Designing a minibinder against a tick prefoldin subunit

The target was probable prefoldin subunit 6 from Ixodidae: MEALRKTLMQEVEKYKALQKDFQKAYSLRHKLDTQLNENTVVKEELDLLGPDAGVYKLIGPVLVKQDHEEARENVDKRLEYISTELKRHDSLLGELEKKQDAQRDIIRKLEQQIQQSKTK

The starting binder had 67 residues: GVSPEELAALLAKAKSPEEQVAVLRRVFGPDVPVSPETIERSAVTGDLLIIFRPDGTITLVDLFASQ

Predicted complex (target, then binder):
């Protein structure tokens, strides 16, 4: 029946869109995880600085001196932001996996219906 | 090593992001991972740190560099 075949094609396109969304979210999650690791190393280095070390921000051409505590707080805020974004992306990836599994089941059932209509 | 005052003076003479990158390459070496876009971004985000240690070691840290 042509209506079943058209519906199957529509559900396959939905599955492909879910795969694309998953790949995009996974790529961004990977970037965030890399940022988390790099900023964690920076935090560890800042924690080890002796009192005679100077920490500056470079803002365009301008050096702005920072207290060591201010520098650590800035990195801590970045770590917290990145960590929150990672949790959001982990939740999204889990949701997309569940949607892909459900969509795969819809497609499998439609394929079975088409096969049943062929035997008659 | 280069002091904060010396680096600030060199950067004050640079009139473009490209010249600022040239200053940073002179101070940190040619392989320092900065570009004119890095400099322009730092004016907005403040994600570049420079650490001056007593032994003369100078470290540039780009908190955004995971891109």
């Amino acid at each position: 029946m042509e209506a079943l075949r058209k519906t199957l094609m529509q559900e396959v396109e939905k599955y492909k869109a879910l795969q694309k969304d998953f790949q995009k979210a996974y790529s961004l999650r990977h970037k965030l995880d890399t940022q988390l690791n790099e900023n964690t190393v920076v935090k560890e280095e800042l924690d080890l600085l002796g009192p005679d070390a100077g920490v500056y921000k470079l803002i365009g051409p301008v050096l702005v001196k920072q207290d060591h505590e201010e520098a650590r707080e800035n990195v801590d805020k970045r770590l917290e932001y990145i960590s929150t974004e990672l949790k959001r992306h982990d939740s999204l990836l889990g949701e997309l996996e569940k949607k892909q599994d459900a969509q795969r089941d819809i497609i499998r059932k439609l394929e079975q219906q088409i096969q049943q209509s062929k035997t008659k | 090593g280069v002091s904060p005052e010396e680096l600030a003076a060199l950067l004050a003479k640079a009139k473009s992001p490209e010249e600022q990158v040239a200053v940073l390459r002179r101070v940190f070496g040619p392989d320092v991972p900065v570009s004119p876009e890095t400099i322009e971004r730092s004016a907005v985000t403040g994600d570049l740190l420079i650490i001056f240690r007593p032994d003369g070691t100078i470290t540039l840290v780009d908190l955004f560099a995971s891109q």

The site combined a helical surface of the target, including E38, V42, E45 and R78, with strands and a turn running from G54 to L63. The binder's first strand paired with the target's through backbone hydrogen bonds from L48, I50 and F52. All structures and binding outcomes here were computed, and none was measured. Each candidate was built on the best design so far, called the parent.

The first candidate carried V61R, on the binder's second strand, where valine rested against target V42. Predicted affinity was higher. Arginine kept that contact and added a salt bridge to target E45, probably because its long chain could cover a nonpolar patch while delivering charge beyond it. This became the parent.

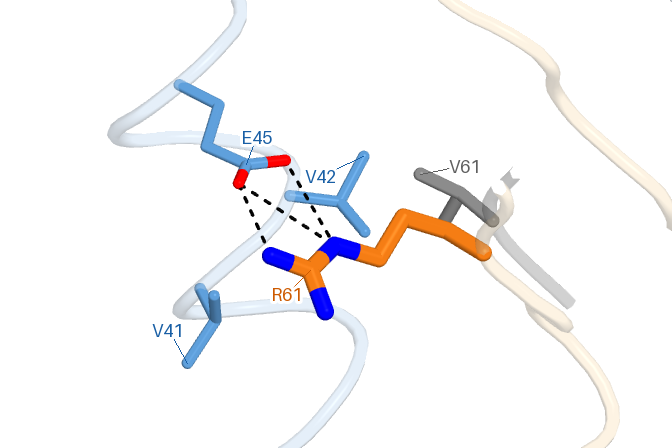
V61R near target V42 and E45, with the old side chain gray, the new one orange and target residues blue. These views use one predicted model apiece and draw its polar contacts as dashes; the description keeps to bonds found in a majority of the models.

Next came I39F/L49I. Binder I39, in the third helix, grazed target L58 and G60, while binder L49, on the first strand, met target L46 and V55. Predicted affinity was essentially unchanged. Phenylalanine lay against target L58, G60 and P61, and isoleucine shifted to target K57, but binder Q20 and S42 lost contacts. Gains and losses may have cancelled, and the parent stayed.

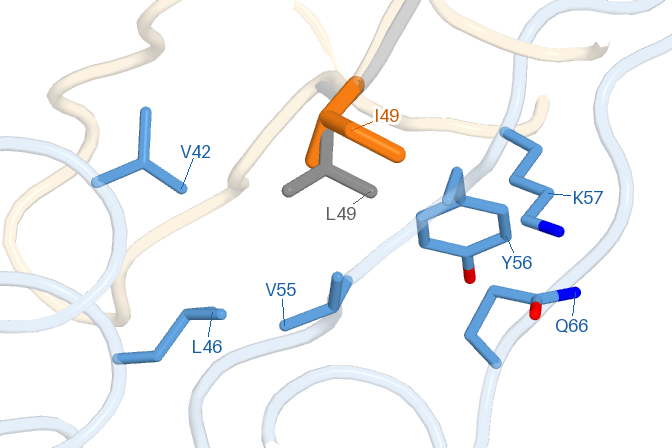
L49I among target L46, V55 and K57.

In T59Y/L63D, the binder's strand residue T59 had only brushed target E45, whereas its loop residue L63 leaned on target V42 and R78 and hydrogen-bonded through its backbone to N39. The pair was predicted to diminish binding severely, and no reliable complex emerged. Charge beside V42 or the tyrosine's bulk could have been responsible.

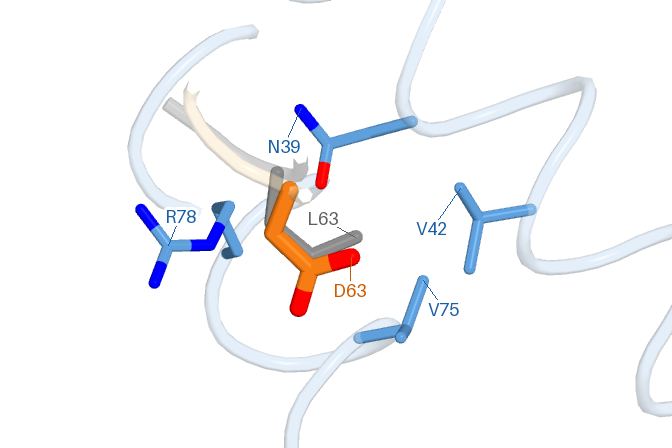
L63D with target N39, V42 and R78.

L48I/I50R changed two residues of the binder's pairing strand, which hydrogen-bonded to target L58 and Y56, respectively, and both touched L58's side chain. Predicted affinity was far lower, with no trustworthy placement of the binder. A charge in this nonpolar cluster was a plausible cause, though this candidate could not separate the mutations.

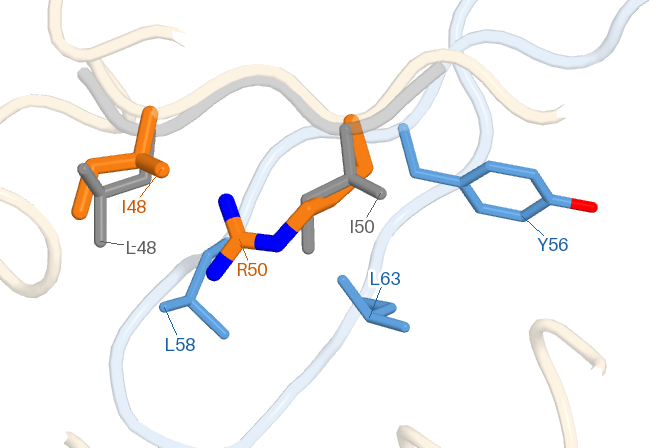
L48I/I50R beside target Y56, L58 and L63.

L63E replaced only the binder leucine lying against target V42 and R78. It was predicted to be harmful. Glutamate kept the backbone bond to N39 and formed a salt bridge with R78, but lost V42. The ion pair apparently could not repay the lost hydrophobic contact, which may also have contributed to the result for T59Y/L63D.

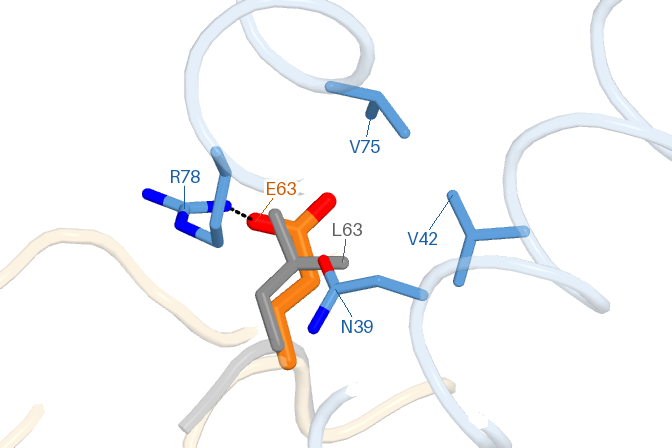
L63E with target N39, V42 and R78.

L48I/F52Y revisited binder L48, partner of target L58, along with binder F52, which bonded to the backbone of target G54 and lay against Y56. The combination was predicted to be harmless but no improvement. Both new residues preserved those interactions, although binder I50 lost touch with L58. Tolerance of L48I here pointed to I50R as the likelier problem earlier.

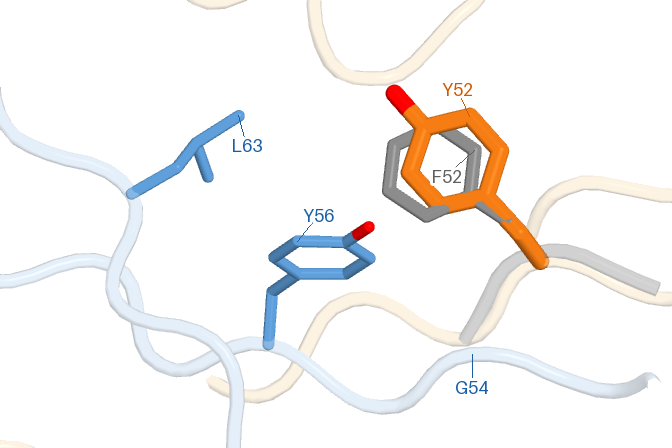
F52Y near target G54 and Y56.

K13R altered a residue in the binder's first helix that had no lasting target contact. Predicted binding held steady. Arginine made none either, as might be expected for a like-for-like swap away from the interface.

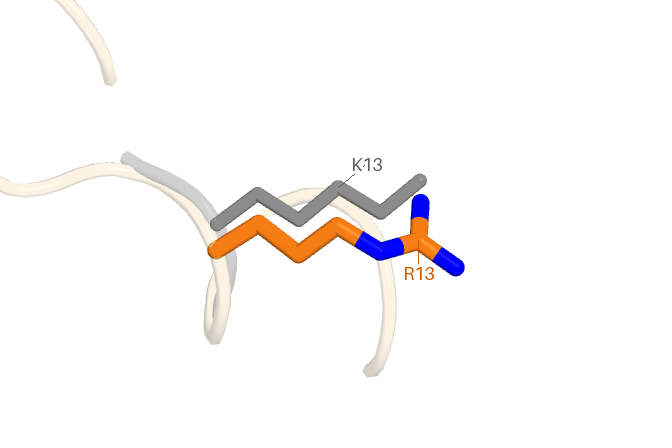
K13R, with no target residue close enough to show.

L24V shortened a side chain in the binder's second helix that rested on target L58. The modelled complex was about as stable as the parent's. Valine only skimmed L58, suggesting that close contact from this position was dispensable.

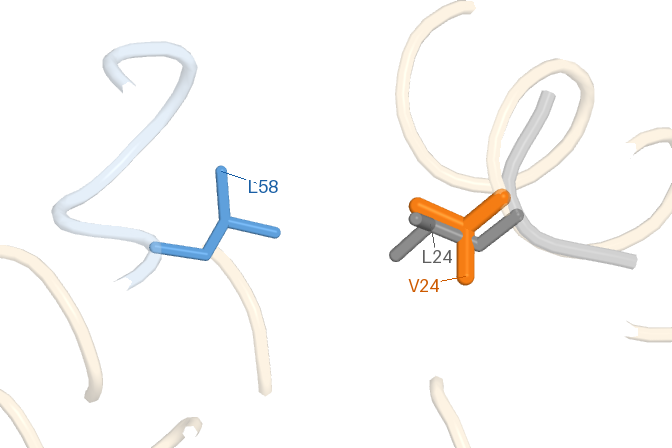
L24V beside target L58.

L24R put arginine in place of that same leucine against target L58. This was predicted to destabilize the complex. Arginine still reached L58 and hydrogen-bonded to the backbone of target G60, but binder S42 lost its bonds to both, and binder Q20 left target P61. A long, charged residue seemed to disrupt its neighbors where a small nonpolar one had not.

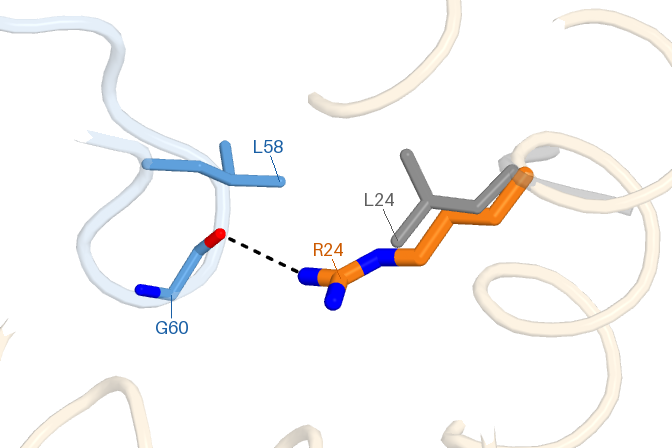
L24R with target L58 and G60.

P4I changed the first-helix proline that touched target Y56. The mutation was predicted to be neutral. Isoleucine reached both Y56 and target L63, but other contacts rearranged, with binder L24 and S42 each losing one, perhaps offsetting the gain. The parent still carried only V61R.

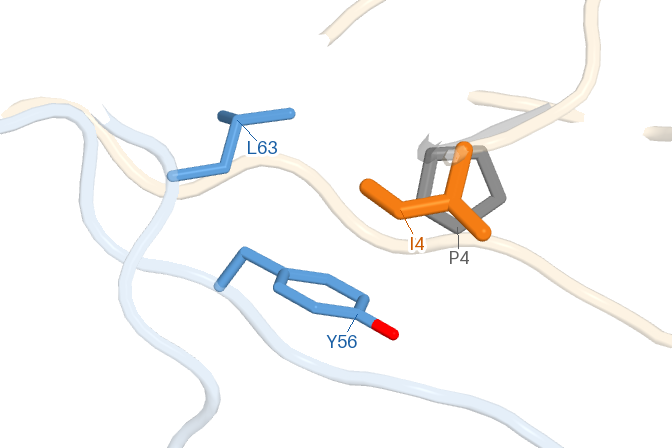
P4I near target Y56 and L63.

G46A/F64L involved two binder loops. G46 had made glancing contact with target K57 and I59, and F64 with target Q35 and R78. Together the mutations were predicted to boost binding. Alanine settled against I59, and leucine's backbone hydrogen-bonded to Q35. Binder A65 gained target T34 and Q35, and binder R61 added a salt bridge to E38, although binder D47 lost its bridge to R78. Better seating of both loops was a possible explanation, but neither mutation could be credited alone. This became the parent.

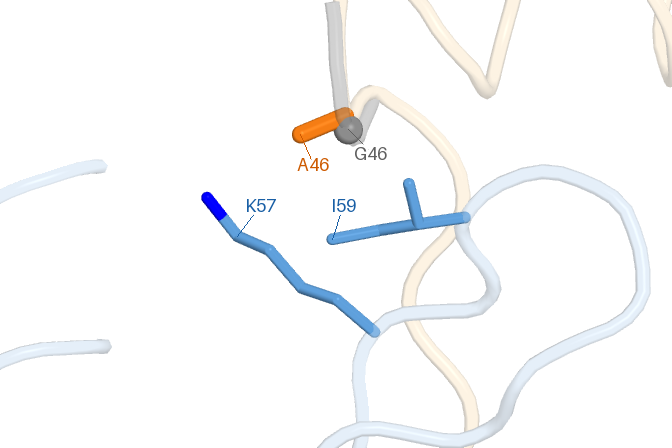
G46A beside target K57 and I59.

R26E reversed a charge in the binder's second helix, at a position without persistent target contacts. Predicted affinity did not shift appreciably. Glutamate likewise stayed clear of the target, probably too distant for its charge to matter.

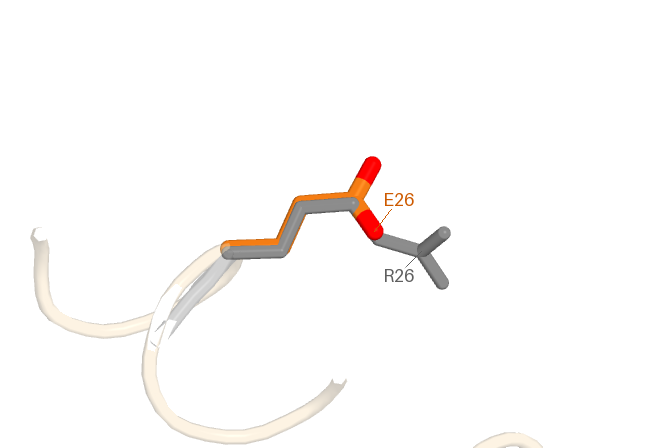
R26E, with no target residue near enough to draw.

P4K/R53E replaced the binder proline against target Y56 and a first-strand arginine loosely adjoining target E45, L49 and A53. The pair was predicted to diminish binding. Lysine touched target Y56 and L63, glutamate merely grazed target L49, and binder A65 lost T34 and Q35. Negative charge near target E45 may have been unfavorable, but the lysine could not be excluded.

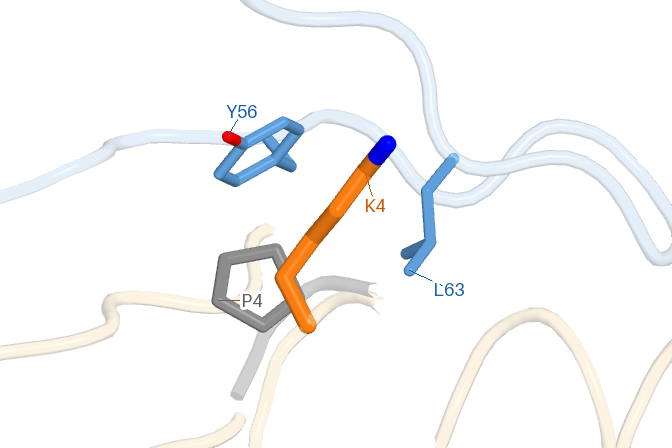
P4K near target Y56 and L63.

E40A/R61V removed a third-helix glutamate with no regular target contact and the binder arginine that bridged to target E38 and E45 while covering V42. Predicted affinity fell steeply. Valine retained only V42, alanine contacted nothing on the target, and binder L49 lost target L46 and V55. The missing salt bridges were the likeliest cause, consistent with the first candidate, though E40A might have contributed.

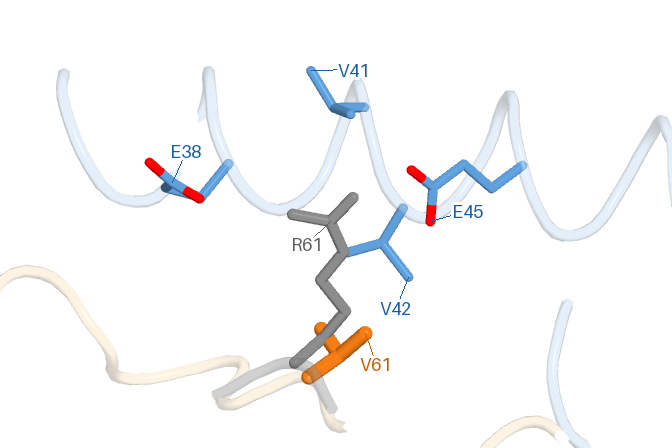
R61V with target E38, V42 and E45.

R61Q changed that doubly bridging binder arginine alone. The result was lower predicted affinity. Glutamine kept target V42 and hydrogen-bonded to E45, but could form neither salt bridge. Length and polarity apparently did not substitute for positive charge between these glutamates.

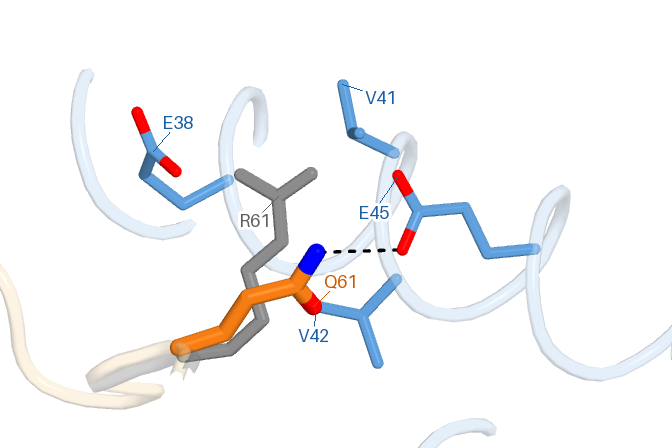
R61Q with target E38, V42 and E45.

L7P replaced a leucine in the binder's first helix that sat against target L63. It was predicted to be harmful. Proline hardly reached that residue, and binder I50 and A65 also lost contacts. Besides offering less nonpolar surface, proline lacks a backbone NH and may have distorted the helix.

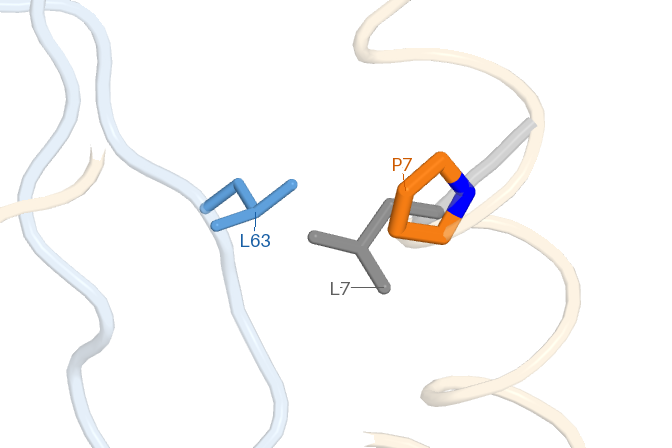
L7P beside target L63.

I51K altered the binder's pairing strand where isoleucine met target L49. This was predicted to destabilize the complex severely, leaving no dependable binding arrangement. Lysine probably suited this hydrophobic spot poorly, even with target E45 nearby, and it also favors strands less than isoleucine does.

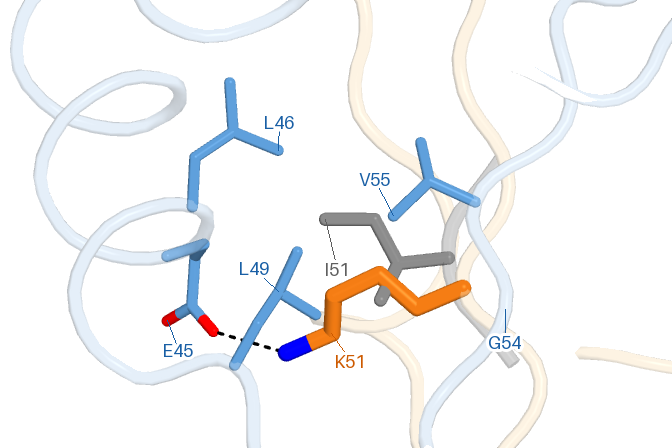
I51K among target E45, L46, L49 and V55.

L49F enlarged the binder leucine that nestled against target L46 and V55. Predicted affinity was lower. The ring instead met target K57, A71 and V75, while binder L64 lost its bond to Q35 and binder A65 lost T34 and Q35. Since isoleucine had been tolerated alongside I39F despite also leaving L46 and V55, the ring's bulk seemed the likelier problem.

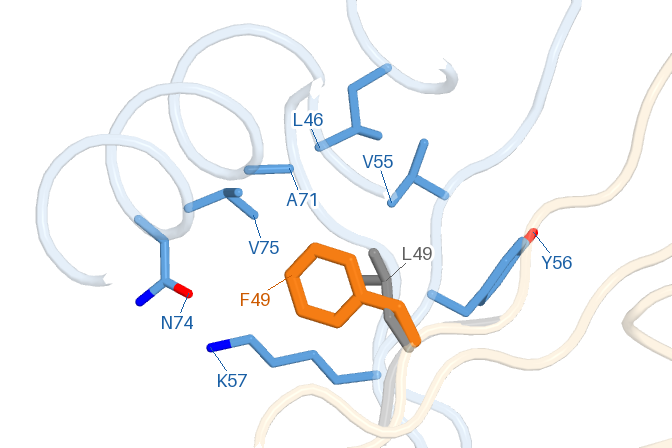
L49F among target L46, V55, K57, A71 and V75.

The best design overall combined G46A/V61R/F64L and had a confidently modelled interface, with predicted affinity far higher than at the start: GVSPEELAALLAKAKSPEEQVAVLRRVFGPDVPVSPETIERSAVTADLLIIFRPDGTITLRDLLASQ

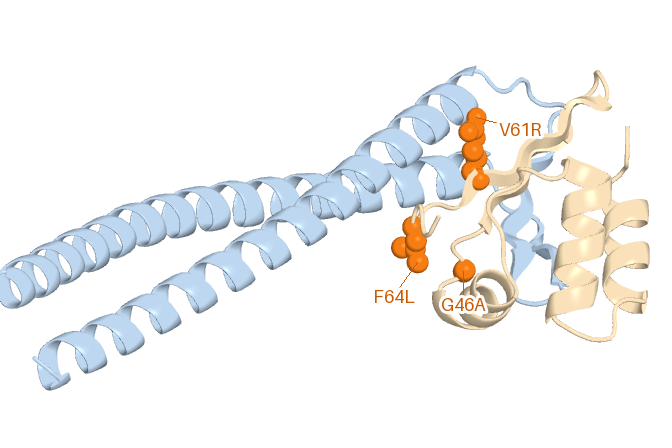
The final complex, with the target pale blue, the binder pale orange and side chains that differ from the start as orange spheres.

Against this target, the predictions favored a binder strand paired with target G54, Y56 and L58 through positions 48, 50 and 52, with aliphatic side chains at 48 through 51 and an aromatic one at 52. They favored arginine at binder 61, spanning target V42 to reach E38 and E45, and leucine at binder 63 against V42 and R78. Leucine at binder 7 suited target L63, and alanine at 46 with leucine at 64 helped as a pair. Binder 24 accepted leucine or valine, while 13 and 26 tolerated the swaps tried. The predictions disfavored charge at binder 24, 51, 63 and probably 50, an uncharged residue at 61, proline at 7 and an aromatic ring at 49. Added polar contacts did not appear to pay when they displaced nonpolar packing or existing hydrogen bonds.